# Editing a nanobody against a DUF3805 protein

The starting design was a 112-residue nanobody, set against a helix and neighbouring strands of a DUF3805 domain-containing protein from an Acidobacteriota bacterium. All structures and binding effects here were predicted, not measured.

Target (possibly one domain of the protein): MPVLTDPMGWFTVEVPDGWNRHTEDCVTTLRSPRGIGLLYLSAARHSRGRQDSFGGADFLSRFLRSLGLEVEESEIALTPGLGCRIYTYARRTESAHWTFWSVTDDETALLMSYACSLAELGRESEEVEGIVRSARLYHSAPLH

Starting binder: EVQLVESGGGLVQAGGSLRLSCVASGIKPKVFNVAWYRQPPGNERDWVATIFISFTTAADSVKGRFTVSRDNAKNTLYLQMNSLEPEDTATYYCWDADREIWGQGTLVTVSS

Here is the predicted structure of the unmutated complex.
């Protein structure tokens, strides 16, 4: 399983063979060869002093609310990752299904999002969830 | 750092249209999770519409009238506003949710 490394060194994910990967300006997009949906890895945050790492559900809810989504923290699921916690919020609109993740270890947070049409819901969910579960976060500070 | 600059505001009669632009500039200027907000005179900023990589969504009050889009080559985001009403009068801002930064705003005035 090829490993994709964040240009700043804050995270890695494992990407299935044949998936298209594009990284520009510290943002990565991933798409299967079937072209079903798009997985976006956005804004890896680093917080000296640990303020942003507490209450990862709260961080994800603030991010989503700033984009106009009405989100309750009770709607955010928590699952374990590789030395980290994975917060998940899923939403269905009239035209698309969206899933958002915040992967955090209290010092680093990686935001991920996936969207596909409703007609394609579930067709690649196991592969996408596998990418998300493979995330590893690194405690090293960014380059000084 | 990334900077956001809005433009395209102005005075328009009710029923008219305007197209706002938000240009991202600076070091590593690509923006992906961006919202348009507006602040009516004397009021707080209200969410208007959002663009993600692949999809958009908008507040109920502007659905069908406002459309967001992106031109990646120009690193520019657009808000197309149609069928404008006096209640749409506000300063319009773009917000980069990933970096938590605001643009400086552009004023839209819709007259009766």
């Amino acid at each position: 399983m090829p490993v994709l490394t964040d240009p700043m060194g804050w995270f890695t994910v494992e990407v299935p063979d044949g998936w298209n990967r594009h990284t520009e300006d510290c943002v990565t997009t991933l798409r299967s060869p079937r072209g079903i949906g798009l997985l976006y890895l956005s804004a890896a945050r680093h917080s000296r002093g640990r303020q942003d790492s507490f209450g990862g559900a709260d961080f994800l809810s603030r991010f989503l609310r700033s984009l106009g989504l009405e989100v309750e923290e009770s709607e955010i699921a928590l699952t374990p990752g590789l030395g980290c916690r994975i917060y998940t919020y899923a939403r269905r609109t009239e035209s698309a299904h969206w899933t958002f993740w915040s992967v955090t270890d209290d010092e680093t947070a990686l935001l991920m999002s996936y969207a596909c049409s409703l007609a394609e819901l579930g067709r690649e969910s196991e592969e996408v969830e596998g990418i998300v579960r493979s995330a590893r976060l690194y405690h090293s500070a960014p380059l000084h | 750092e990334v900077q956001l600059v809005e433009s395209g505001g102005g005075l328009v009669q009710a029923g008219g249209s305007l197209r706002l632009s938000c240009v991202a500039s600076g070091i590593k200027p690509k923006v992906f999770n961006v919202a348009w907000y507006r602040q009516p005179p004397g009021n707080e900023r209200d969410w208007v519409a959002t663009i993600f990589i692949s999809f958009t969504t908008a507040a109920d009050s502007v659905k069908g009238r406002f459309t967001v889009s992106r031109d990646n080559a120009k690193n520019t985001l657009y808000l197309q506003m149609n069928s404008l009403e006096p209640e749409d009068t506000a300063t319009y801002y773009c917000w980069d949710a990933d970096r938590e930064i605001w643009g400086q705003g552009t004023l839209v005035t819709v007259s009766s």

Numbering runs sequentially along each chain, without an antibody scheme. Edits always refer to the binder.

In CDR1, K30 formed a salt bridge with target E24. In CDR2, F52 lay against target L67, W98 and F100. In CDR3, D98 hydrogen-bonded to target Y40 and S42. Framework residues Y37 and W47 bonded to the target's helix backbone at S66 and L67.

## K28T/K30S/F32Y

In silico, K28T/K30S/F32Y bound far more weakly than the starting design, which remained the current lead. Both CDR1 lysines had touched target D25, and F32 had rested on target V27 and Y40. No reliable pose emerged, so losing positive charge beside an acidic patch was only a possible cause.

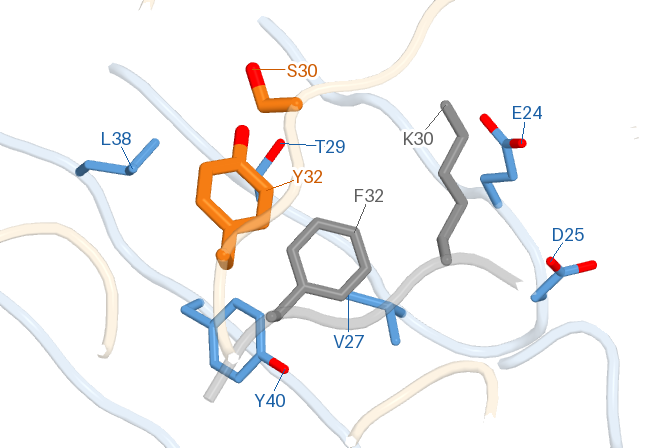
F32Y and K30S near target E24, D25, V27 and Y40, with old side chains gray, new ones orange and target residues blue. Only one of the repeated predictions is pictured each time, with dashes for its possible hydrogen bonds; a bond that most other predictions lack is treated as absent in the text.

## N33V

Relative to the current lead, N33V made a poorer predicted binder. This CDR1 valine still touched target F63 and L67 but no longer Y40. The pose shifted, and binder K30 lost its salt bridge, suggesting that asparagine helped position the loop.

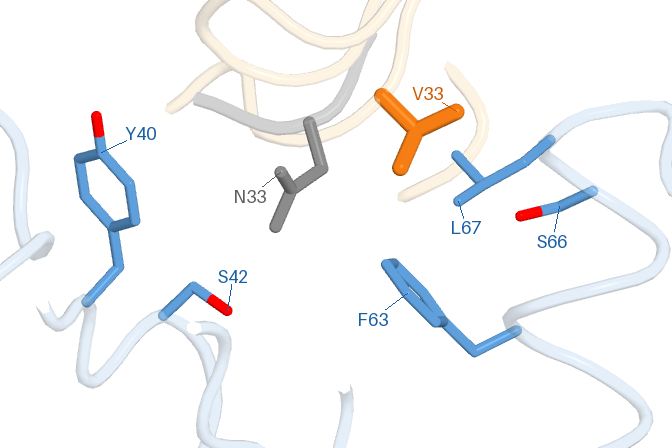
N33V beside target Y40, F63 and L67.

## T50I/F55G/A97L

T50I/F55G/A97L gave a far worse predicted binder, with no dependable pose. Isoleucine removed the CDR2 hydroxyl that had bonded to the target's L67 backbone. Glycine removed a ring from target W98, and leucine added CDR3 bulk beside target F63. Any of these could have been responsible.

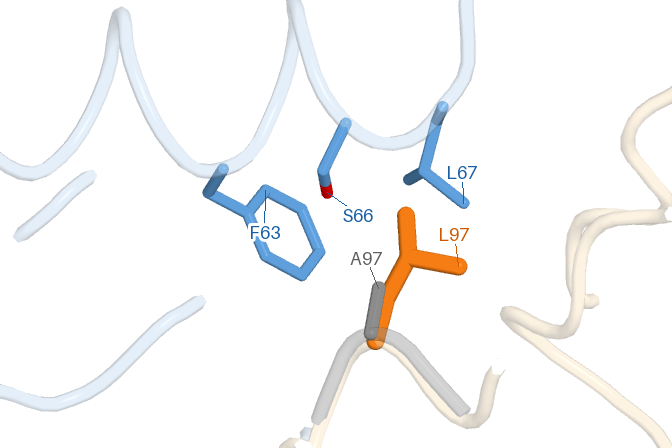
A97L, laid onto the earlier pose, near target F63, S66 and L67.

## F32R/T57N/D98V

Per the model, F32R/T57N/D98V greatly boosted affinity, and this candidate became the current lead. R32 traded aromatic packing for a salt bridge with target E24. N57 bonded to the target's L67 backbone, where threonine had made no steady contact. V98 gave up aspartate's hydrogen bonds and nestled against target S42.

The pose shifted, bringing binder W47 and T50 into hydrogen bonds with the target's S66 backbone. Valine may have avoided the cost of burying a charge, but the three edits shared the credit.

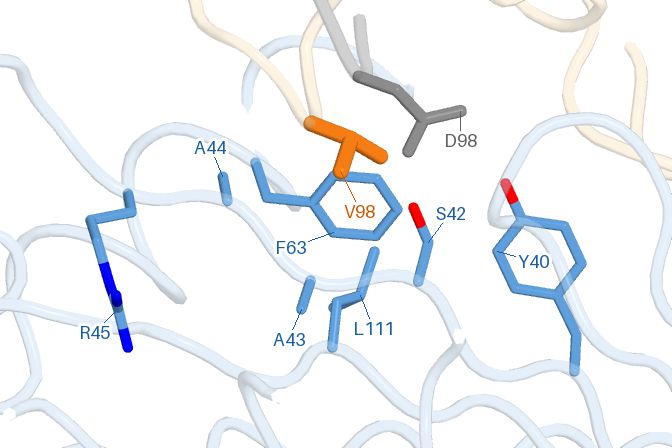
D98V near target Y40, S42, F63 and L111.

## F52Y/F55Y/E100N

The predicted verdict on F52Y/F55Y/E100N was an impaired binder. Y52 gained a hydrogen bond to target S113 but left W98 and F100. Y55 bonded to the target's L67 backbone but left T93. In CDR3, N100 lost glutamate's salt bridge to target R62 and its contact with F59. The new bonds apparently did not repay these losses.

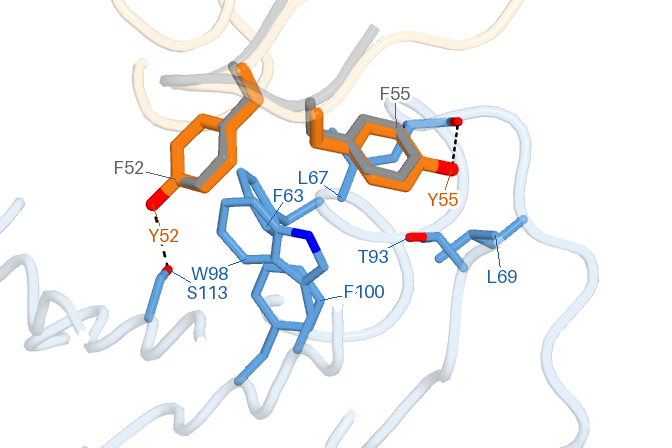
F52Y and F55Y among target L67, T93, W98, F100 and S113.

## F52Y

For F52Y alone, predicted affinity improved, making it the current lead. Tyrosine kept the ring's contacts with target F63, L67, W98, F100 and L111, and its hydroxyl reached S113. This seemed to suit a greasy pocket containing a polar partner. It also implicated F55Y, E100N or both in the previous decline.

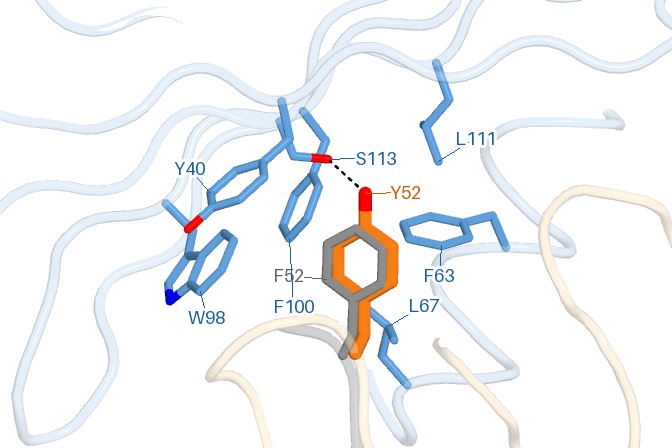
F52Y among target F63, L67, W98, F100, L111 and S113.

## Y52K/F55P/R99Q

In silico, affinity for Y52K/F55P/R99Q fell far below the current lead's, and no pose was trustworthy. Both edited CDR2 rings had covered target L67 and W98, whereas binder R99 had only grazed target A44 and H46. A charge in the pocket and a proline constraining the loop were plausible liabilities.

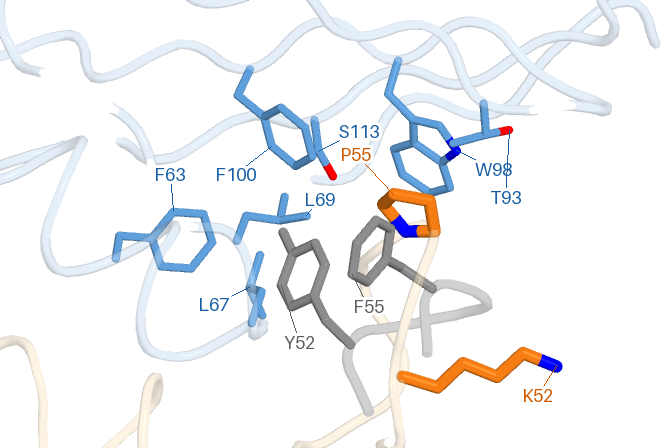
Y52K and F55P near target F63, L67, W98 and F100.

## K28A/N57T/V98D

Relative to the current lead, K28A/N57T/V98D made a much poorer predicted binder. A28 lost only a faint contact with target D25, and T57 kept the bond to the target's L67 backbone. V98 had lightly touched target S42, F59 and L111, but aspartate found no steady partner. The pose moved, and binder R32 lost its salt bridge. The restored negative charge was a reasonable suspect.

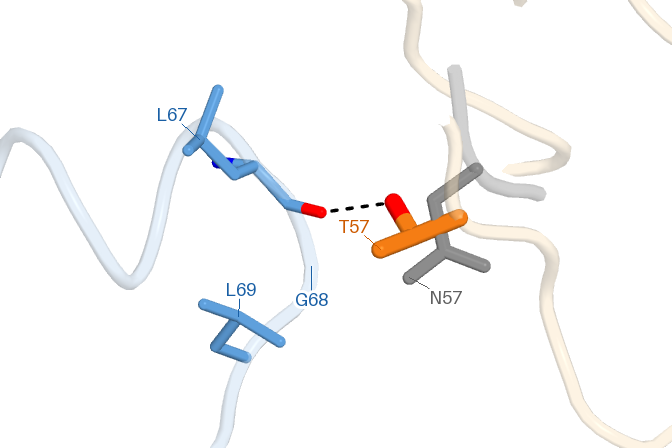
N57T beside target L67, G68 and L69.

## Y52T/F55L/R99D

Y52T/F55L/R99D yielded a far worse predicted binder that could not be placed reliably. Smaller side chains replaced both rings covering target L67 and W98, perhaps leaving that surface underfilled. The charge reversal at binder position 99 was another possible contributor.

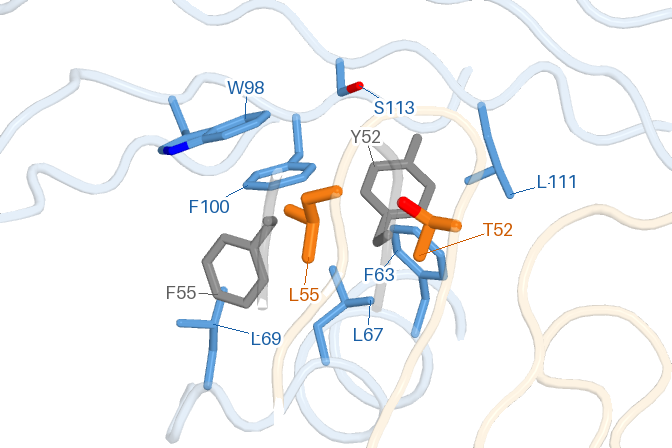
Y52T and F55L near target F63, L67, W98 and F100.

## V98A

Per the model, V98A sharply lowered affinity. Alanine made no steady contact, and binder R32 lost its salt bridge to target E24, although new hydrogen bonds appeared elsewhere. Valine's light contacts hardly explained so large an effect. Its branched shape may have filled space or steadied CDR3.

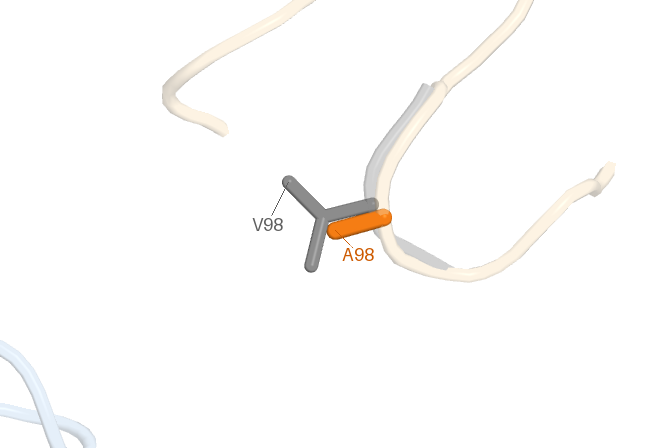
V98A, with the old binder laid onto the new pose and no target residue close enough to draw.

## K30S/V98D/E100D

For K30S/V98D/E100D, the computed verdict was a severely impaired binder. S30 hydrogen-bonded to target D25, which lysine had rested against. Neither aspartate held a steady contact. D100 kept glutamate's charge but was apparently too short to reach target R62, while position 98 again lost its valine.

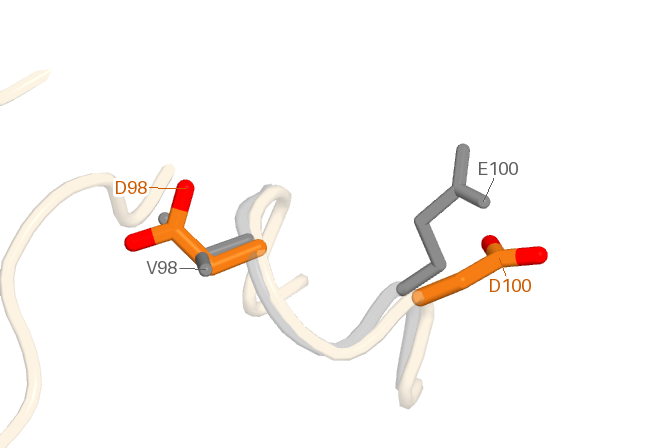
V98D and E100D, with the old binder laid onto the new pose and no target residue close enough to draw.

## S54G/N57T/V98D

For S54G/N57T/V98D, predicted affinity declined steeply, leaving no credible pose. Binder S54 had only brushed target W98, and N57 had bonded to the target's L67 backbone. Glycine may have loosened CDR2, though the recurring loss of V98 offered a simpler explanation.

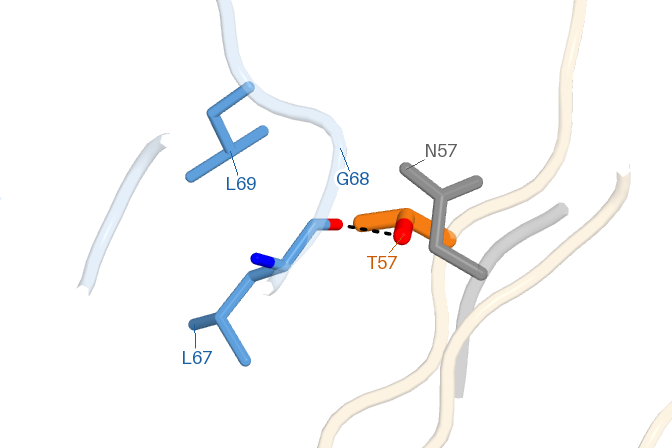
N57T near target L67, G68 and L69.

## Y52H

In silico, Y52H declined in affinity relative to the current lead. Histidine kept the hydrogen bond to target S113 but lost contact with W98, F100 and L111. The pocket therefore seemed to need a large hydrophobic ring, which the bond alone could not replace.

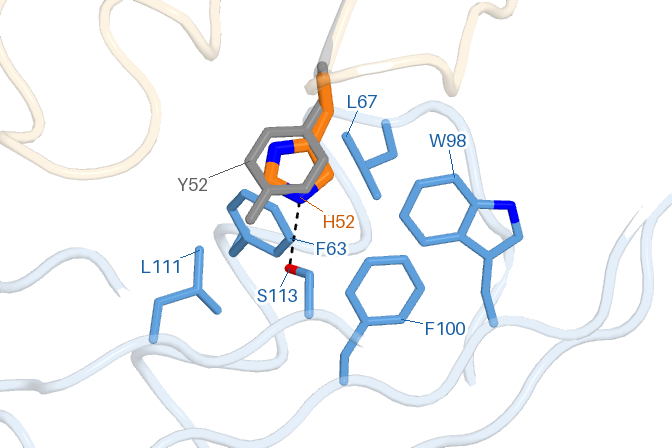
Y52H among target F63, W98, F100, L111 and S113.

## E100N

Relative to the current lead, E100N made a weaker predicted binder. Asparagine touched target R62 but could not form a salt bridge, and it left target F59. Binder A97 gained a backbone bond to target R62, apparently too little compensation. As with E100D, the result pointed to a need for both charge and reach.

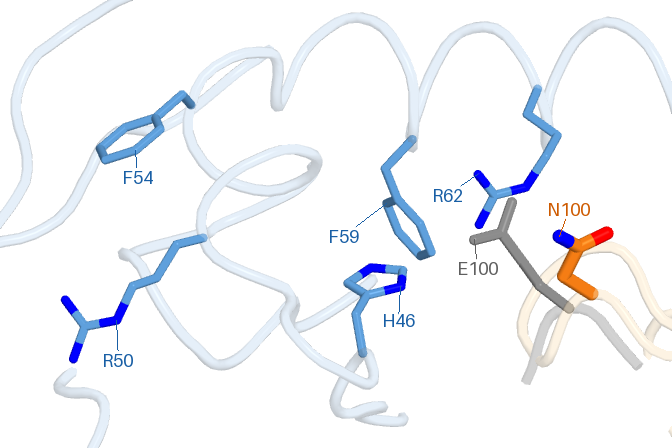
E100N near target H46, F59 and R62.

## P29A/I53F/N57S

P29A/I53F/N57S gave a better predicted binder and became the current lead. A29 gave up proline's contacts with target D25 and C26. In CDR2, F53 kept isoleucine's contact with target Y40 and exchanged W98 for V27. S57 preserved the bond to the target's L67 backbone. The broader ring may have fitted the strand surface better, but no edit was tested alone.

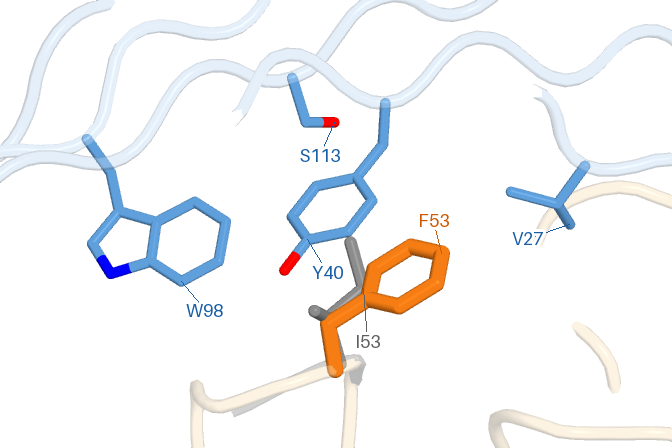
I53F beside target V27, Y40 and W98.

## A35Q/F53A/F55W

Per the model, A35Q/F53A/F55W greatly lowered affinity, and the pose was uncertain. Binder A35 had sat against target S66, F53 against V27 and Y40, and F55 against L67, L69, T93 and W98. Glutamine and tryptophan may have crowded their sites, while alanine removed a hydrophobic surface.

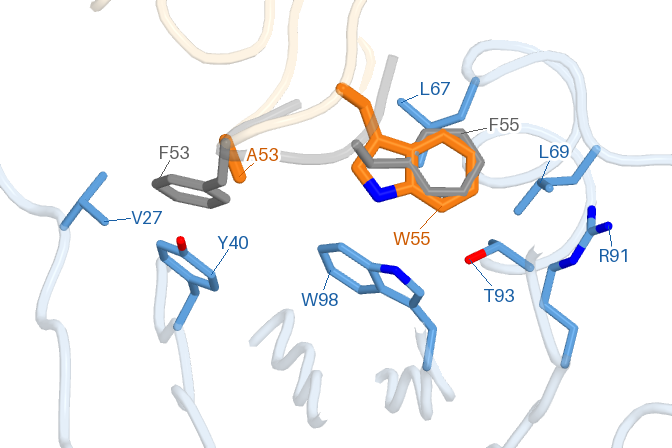
F53A and F55W near target V27, Y40, L67, T93 and W98.

## K30P/R32Y/S57G

The modelled verdict on K30P/R32Y/S57G was a much weaker binder. P30 lost lysine's salt bridge to target D25. Y32 settled on target V27, replacing an arginine that by then only skimmed the acidic patch. G57 lost the bond to the target's L67 backbone. The pose shifted and binder W47 left target S66, suggesting that these polar contacts had helped hold the orientation.

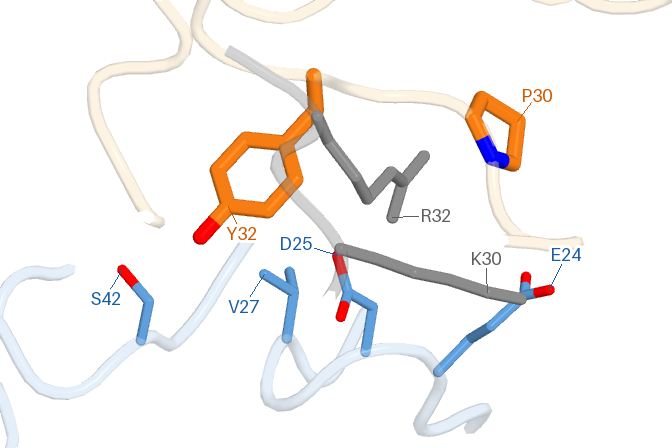
K30P and R32Y near target E24, D25 and V27.

## What this target wants from a binder

The best design carried P29A/F32R/F52Y/I53F/T57S/D98V. It had a confidently modelled interface and was predicted to bind far better than the start.

Final binder: EVQLVESGGGLVQAGGSLRLSCVASGIKAKVRNVAWYRQPPGNERDWVATIYFSFTSAADSVKGRFTVSRDNAKNTLYLQMNSLEPEDTATYYCWDAVREIWGQGTLVTVSS

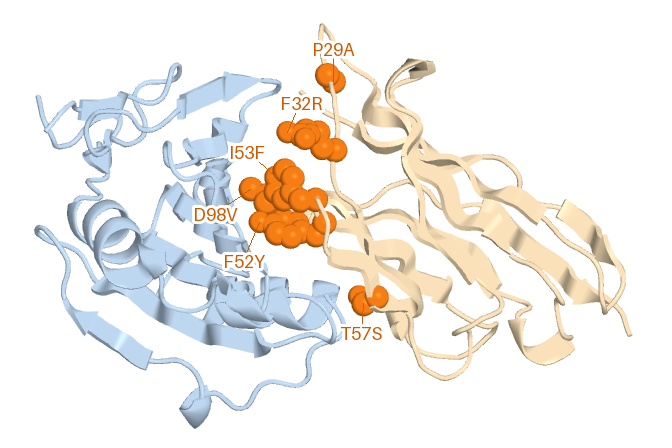
The final complex, with the target pale blue, the binder pale orange and side chains that differ from the start as orange spheres.

The predictions favored an aromatic CDR2. Tyrosine at binder position 52 filled the target's F63/L67/W98/F100 pocket and bonded to S113. Phenylalanines at 53 and 55 covered the neighbouring surface, although neither was tested alone. Binder W47, T50 and S57 bonded to the target's backbone at S66 and L67, with small alanines at 35 and 97 lying against the helix.

In CDR3, the predictions favored valine at 98 and glutamate at 100, long enough to reach target R62. More tentatively, they favored positive CDR1 side chains near target E24 and D25. They argued against shrinking the CDR2 rings, putting valine at 33, using alanine or aspartate at 98, and shortening or neutralizing E100.